# Weighing nanobody replacements against a GIY-YIG nuclease family protein

The target is a GIY-YIG nuclease family protein: MKTKGTHNYYVYILTNKNKTVLYTGVTNNLKDRLYHHKNPLPFSKAFTAKYKCFYLIHYEHFTEIEQAIKREKQIKGMSRAKKETLISNSNKDWIFLNESI

The starting nanobody, numbered sequentially rather than by an antibody scheme: EVQLVESGGGLVQAGGSLRLFCAASGFTFYIYVMAWLRQAPGKRREWVAYIKGIGDTDYADSVRDRFTISRDNAKNTVSLQMNSLKPEDTAIYFCAAVKRPRSPRLLLDPRYAHWGQGTQVTVSS

The predicted pose of the binder on its target:
């Protein structure tokens, strides 16, 4: 979500093609961050490059950085089952949202 | 249940302006591409504009620079500001929510969209 005259922070969840691996991140520019996940520097050791976690399946918008960081930590601490419930509540078909943002 | 309700249509003289609104409920609004389409009498439904979840937009050439699409994800609304209206803009305008927008052509595929009932815009000369 993008609103005029406010700060924009996003907490997001990526997955691989087969939807078996999840990655949680936070950013102030979701489109740029997704580009860099998909196009890592050569020899990158980043988790998303290693596991090919390039596909956006969930995101949440915040106007305050501390709220976004707190939410990212909260999501990272969830069990796999709880993360799947979170994703399914907003995106029941687990559609890749990369072209929707 | 998914609902899209358009409003703001009416009769306006050429050169005038209107603002259409679409209220959405029953689904997770922000993950959908929202679009406006229109259908004039005797013509097929055509794409007008779309807006993606975090704000990227595009427009049909016939309305570019005259129409502005916007969305408010907090209120689950999308709007279409229509300026410099012409008689050829006369149509029923439909709001649509599209799940899988791989291309503009997918905006015309009813399998991937929820539709409103439409609102009439009539532009007199």
């Amino acid at each position: 979500m993008k609103t005029k005259g406010t700060h924009n922070y996003y907490v997001y969840i990526l997955t691989n093609k087969n939807k078996t691996v999840l990655y949680t991140g936070v950013t102030n520019n979701l489109k740029d961050r997704l580009y860099h996940h998909k196009n890592p520097l050569p020899f990158s050791k980043a988790f998303t490059a290693k596991y090919k976690c390039f596909y956006l399946i969930h995101y949440e918008h915040f106007t305050e950085i501390e709220q976004a960081i707190k939410r990212e930590k909260q999501i990272k601490g969830m069990s796999r089952a709880k993360k799947e419930t979170l994703i399914s509540n907003s995106n029941k078909d687990w559609i890749f949202l990369n072209e929707s943002i | 249940e998914v609902q899209l309700v358009e409003s703001g249509g009416g009769l306006v003289q050429a050169g005038g302006s209107l603002r259409l609104f679409c209220a959405a409920s029953g689904f997770t609004f922000y993950i959908y591409v929202m679009a406006w389409l229109r259908q004039a009498p005797g013509k097929r439904r055509e794409w007008v504009a779309y807006i993606k979840g975090i704000g990227d937009t595009d427009y049909a050439d016939s309305v570019r620079d005259r129409f502005t699409i916007s969305r408010d994800n907090a209120k689950n609304t999308v709007s279409l500001q229509m300026n410099s209206l012409k008689p050829e803009d006369t149509a029923i305008y439909f709001c649509a929510a599209v799940k899988r927008p791989r291309s503009p052509r997918l905006l015309l595929d009813p399998r991937y969209a929820h539709w409103g009932q439409g609102t009439q815009v009539t532009v007199s000369s």

All structures and outcomes here are computed predictions, and none has been checked by experiment.

## G53F and I54E

In the binder's CDR2, Gly53 hydrogen-bonds backbone to backbone with target Ser100, and Ile54 rests against target Met1, Tyr10, Lys31, Tyr59 and Ile101. What happens with phenylalanine at 53 and glutamate at 54?

Prediction: The candidate comes out behind the starting design, which remains the incumbent. No reliable pose emerges. Crowding at 53 or a charge in largely nonpolar surroundings at 54 could be responsible.

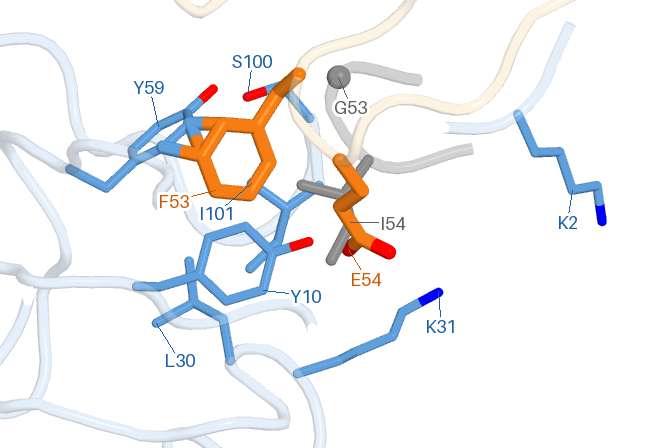
G53F and I54E, with old side chains gray, new ones orange, and target residues including Tyr10, Tyr59 and Ser100 blue. Only one of the repeated predictions is pictured each time, with dashes for its possible hydrogen bonds; the discussion ignores those that don't recur across predictions.

## I31V

Ile31 in the binder's CDR1 touches target Asn91 and Leu97. How does valine fare there?

Prediction: The replacement is harmful, and the complex cannot be modelled confidently. Valine is one carbon smaller and may fill the space beside Leu97 less well.

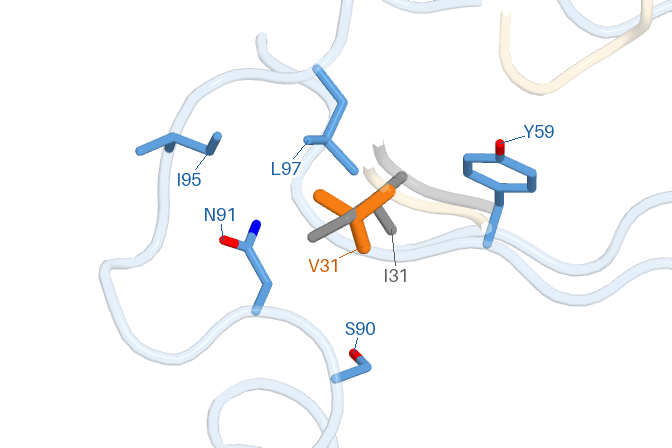
I31V near target Asn91, Ile95 and Leu97.

## T28S and Y30N

In CDR1, Thr28 meets target Ser90. Binder Tyr30 lies against target Tyr59, each hydrogen-bonding to the other's backbone. What do serine at 28 and asparagine at 30 do?

Prediction: This pair falls behind the incumbent, with its placement uncertain. Both side chains shrink, so lost packing is plausible, but their effects cannot be separated.

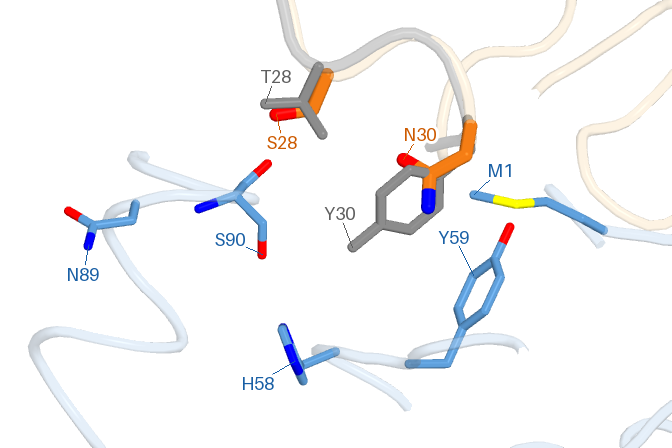
T28S and Y30N laid onto the incumbent's pose, near target Tyr59 and Ser90.

## Y30H and I54L

Binder Tyr30 pairs with target Tyr59, while binder Ile54 occupies the patch around target Tyr10 and Ile101. How do histidine at 30 and leucine at 54 compare?

Prediction: The candidate comes out far ahead and becomes the incumbent. His30 preserves the hydrogen bonds and packing with Tyr59. Leu54 trades target Met1 for Leu30, keeps its other neighbours and adds a backbone-to-backbone hydrogen bond with Ile101. Leucine branches farther from the backbone and may fit this patch better, though neither replacement can be credited alone.

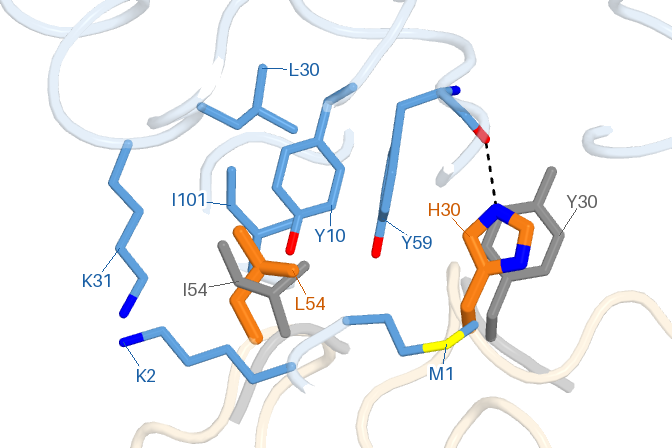
Y30H and I54L among target Tyr10, Leu30, Lys31, Tyr59 and Ile101.

## K99E

In the incumbent's CDR3, Lys99 forms a salt bridge with target Asp93 and leans on target Ile95. What follows from reversing its charge?

Prediction: Glutamate is harmful here. It makes no lasting contact with the target, perhaps because Asp93 repels it.

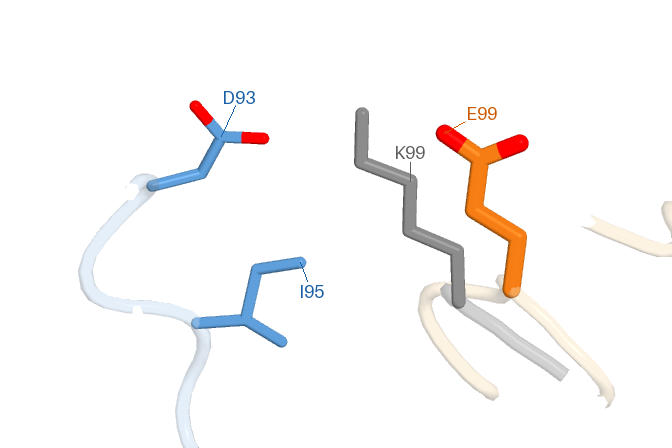
K99E beside target Asp93 and Ile95.

## I31S

Binder Ile31 presents a hydrocarbon surface to target Asn91 and Leu97. How does a small, polar serine perform?

Prediction: It comes out far behind, and no dependable pose is found. Serine probably cannot supply the shaped, nonpolar surface that suits Leu97.

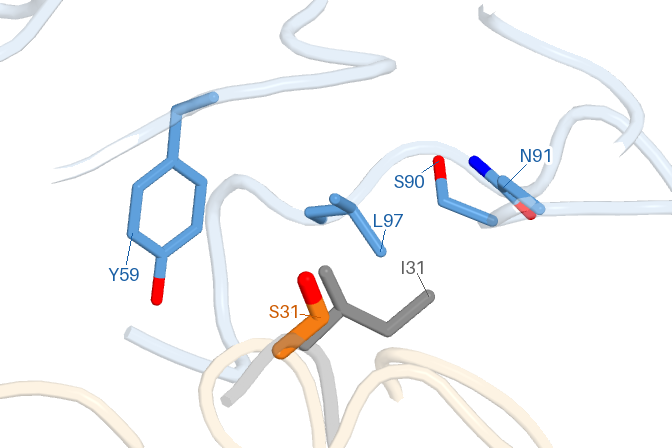
I31S near target Ser90, Asn91 and Leu97.

## T28Y and K99D

Binder Thr28 touches target Ser90, and binder Lys99 engages target Asp93 and Ile95. What is the effect of tyrosine at 28 with aspartate at 99?

Prediction: Together they are harmful. Tyr28 contacts target Asn89 and Ser90 and hydrogen-bonds to the Asn89 backbone, while Asp99 has no stable partner. Repulsion from Asp93 would agree with K99E, but the tyrosine may also contribute.

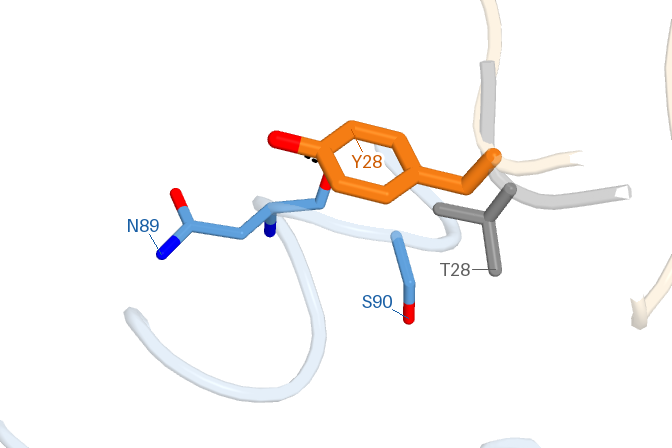
T28Y beside target Asn89 and Ser90.

## L54V

Binder Leu54 nestles among target Tyr10, Leu30, Lys31, Tyr59 and Ile101. Where does valine rank?

Prediction: This candidate lands far behind the incumbent, without a trustworthy pose. Valine is shorter and, like isoleucine, branches next to the backbone, which suggests that reach and shape matter as well as hydrophobicity.

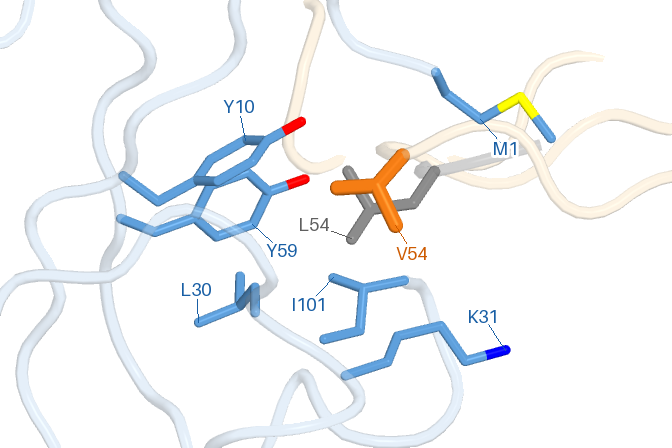
L54V among target Tyr10, Leu30, Tyr59 and Ile101.

## K99F

Binder Lys99 offers its charge to target Asp93 and also contacts target Ile95. What if an uncharged phenylalanine takes its place?

Prediction: The replacement is harmless, finishing about level, and the incumbent keeps Lys99. Phe99 only grazes Ile95. The salt bridge disappears, as does the contact between binder framework Asn73 and target Met1. The bridge thus seems dispensable, and the trouble with acidic residues here more likely comes from their negative charge.

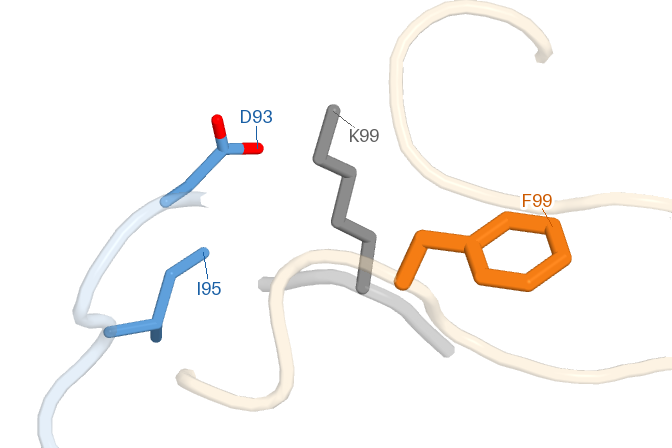
K99F next to target Asp93 and Ile95.

## T28Q and I31L

In CDR1, Thr28 sits against target Ser90 and Ile31 against target Asn91 and Leu97. How do glutamine at 28 and leucine at 31 fare?

Prediction: The combination is very harmful and leaves the binder's position unresolved. Leucine's different branching might fit poorly, or glutamine might be too long; this candidate cannot tell the two apart.

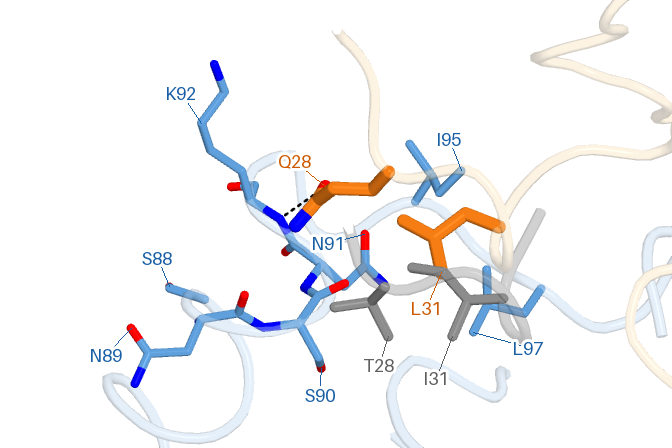
T28Q and I31L near target Ser90, Asn91 and Leu97.

## K52H

Lys52 in CDR2 hydrogen-bonds to the backbone of target Glu99 and lies along Glu99, Ser100 and Ile101 at the target's C-terminus. What does histidine do here?

Prediction: Histidine puts the candidate far behind. No convincing pose results, possibly because the short, rigid side chain cannot reach the backbone oxygen that lysine's amino group does.

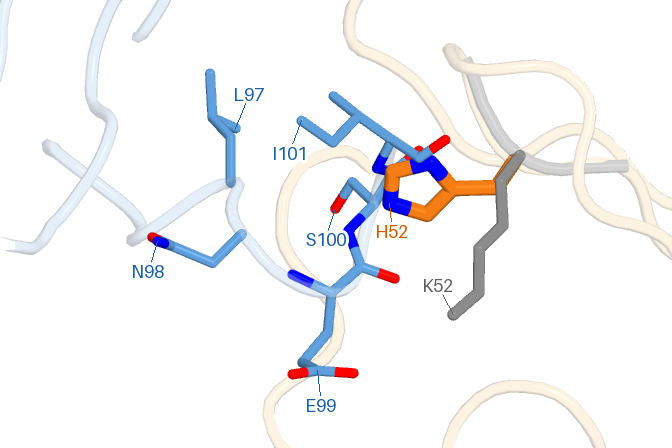
K52H laid onto the incumbent's pose, beside target Glu99, Ser100 and Ile101.

## P101F

Pro101 in the binder's CDR3 rests on target Ser100. How does phenylalanine compare?

Prediction: The replacement is helpful and is carried into a new incumbent. Phe101 merely brushes target Glu99 and Ser100, and binder Leu54 loses its backbone hydrogen bond with target Ile101. These contacts do not explain the gain.

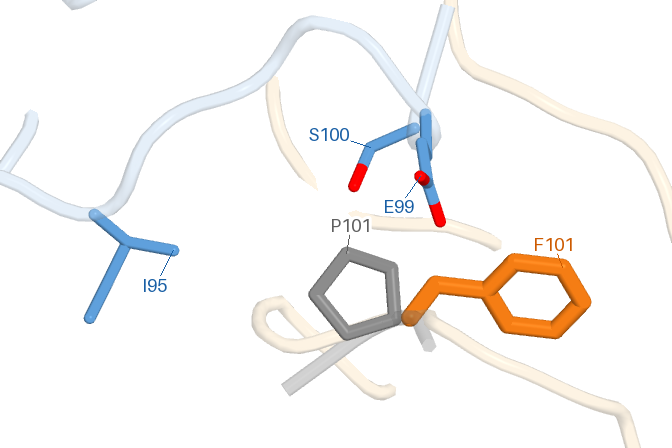
P101F near target Ile95, Glu99 and Ser100.

## T28Y

Binder Thr28 still touches target Ser90. What does tyrosine do as the only replacement?

Prediction: It comes out far behind the incumbent. Tyr28 keeps the Ser90 contact, and binder Gly53 gains a backbone-to-backbone hydrogen bond with target Met1. The contacts show no obvious penalty, though the bulky ring may shift how the binder sits.

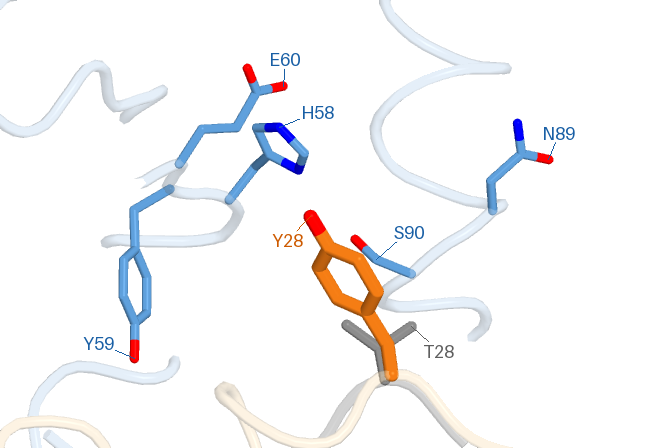
T28Y near target Tyr59, Asn89 and Ser90.

## H30R

Binder His30 lies against target Tyr59 and hydrogen-bonds with it. What changes with arginine?

Prediction: Arginine is harmful. It retains the same interactions with Tyr59, and binder Leu54 even regains its hydrogen bond with target Ile101, so the contacts leave the result unexplained. A compact ring may suit this site better than a long, charged chain.

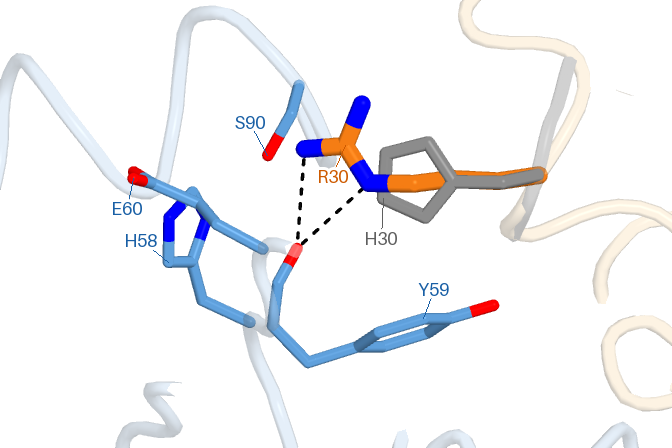
H30R beside target His58, Tyr59 and Glu60.

## K52L

Binder Lys52 hydrogen-bonds to the target's Glu99 backbone and touches its Ser100 and Ile101. How does a nonpolar leucine perform?

Prediction: The replacement is very harmful. Leu52 still meets Ser100 and Ile101, but its side chain cannot donate a hydrogen bond. Taken with K52H, this suggests that the position needs both length and a polar tip.

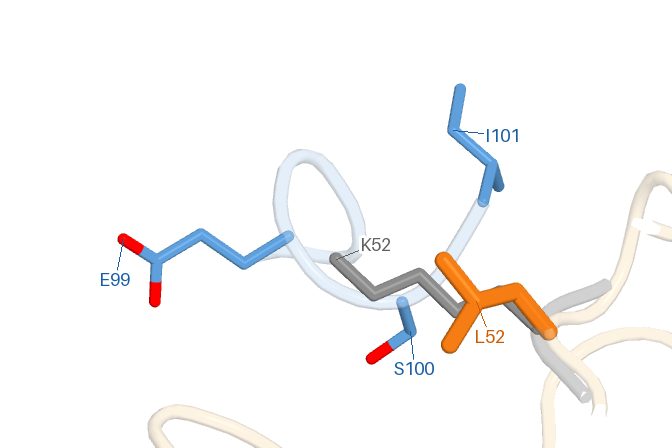
K52L alongside target Glu99, Ser100 and Ile101.

## F101R

Binder Phe101 makes only glancing contact with target Glu99 and Ser100. Where does arginine place the candidate?

Prediction: It comes out behind, so Phe101 stays. Arg101 just skims Glu99 and forms no salt bridge despite their opposite charges. Such faint contacts say little about the cause.

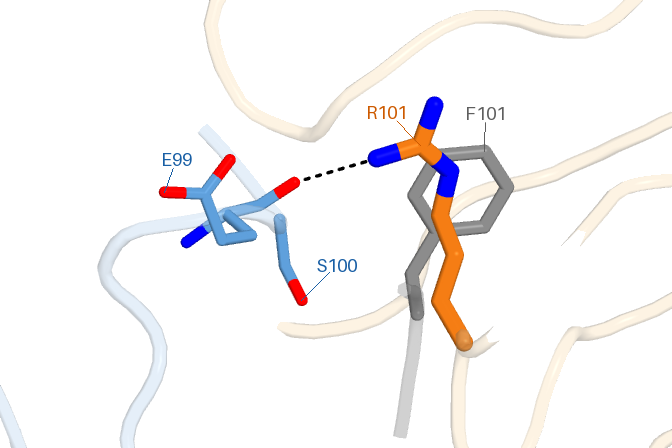
F101R near target Glu99 and Ser100.

## The resulting design

The best design carries Y30H, I54L and P101F: EVQLVESGGGLVQAGGSLRLFCAASGFTFHIYVMAWLRQAPGKRREWVAYIKGLGDTDYADSVRDRFTISRDNAKNTVSLQMNSLKPEDTAIYFCAAVKRFRSPRLLLDPRYAHWGQGTQVTVSS

It comes out far ahead of the start in the prediction, and its interface is modelled with moderate confidence.

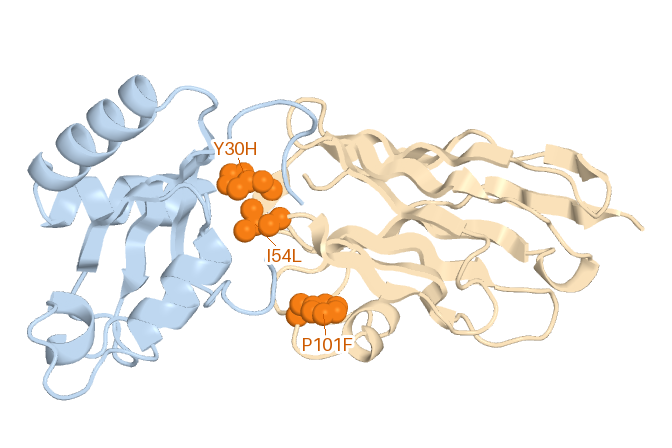
The whole complex, with the target pale blue, the binder pale orange, and the side chains changed by Y30H, I54L and P101F as orange spheres.

## What this target wants from a binder

In CDR2, the predictions favor leucine at 54 for the largely nonpolar patch around target Tyr10, Leu30, Tyr59 and Ile101, and lysine at 52 to reach the target's Glu99 backbone. Binder Gly53 bonds with the target's Ser100 backbone, and binder Asp56 forms a salt bridge with target Lys31, though neither is tested alone.

In CDR1, they favor isoleucine at 31 against target Asn91 and Leu97, histidine over arginine at 30 beside target Tyr59, and a small threonine at 28 by target Ser90.

In CDR3, position 99 accepts lysine or phenylalanine, and phenylalanine leads at 101 for unclear reasons. Binder Arg100 and, in CDR1, Val33 touch target Ile95 and Ser100 respectively, but are never varied.

The predictions argue against shortening binder residues 31 or 54, giving up the long hydrogen-bond donor at 52, placing a bulky ring at 28, or bringing a negative charge to 99.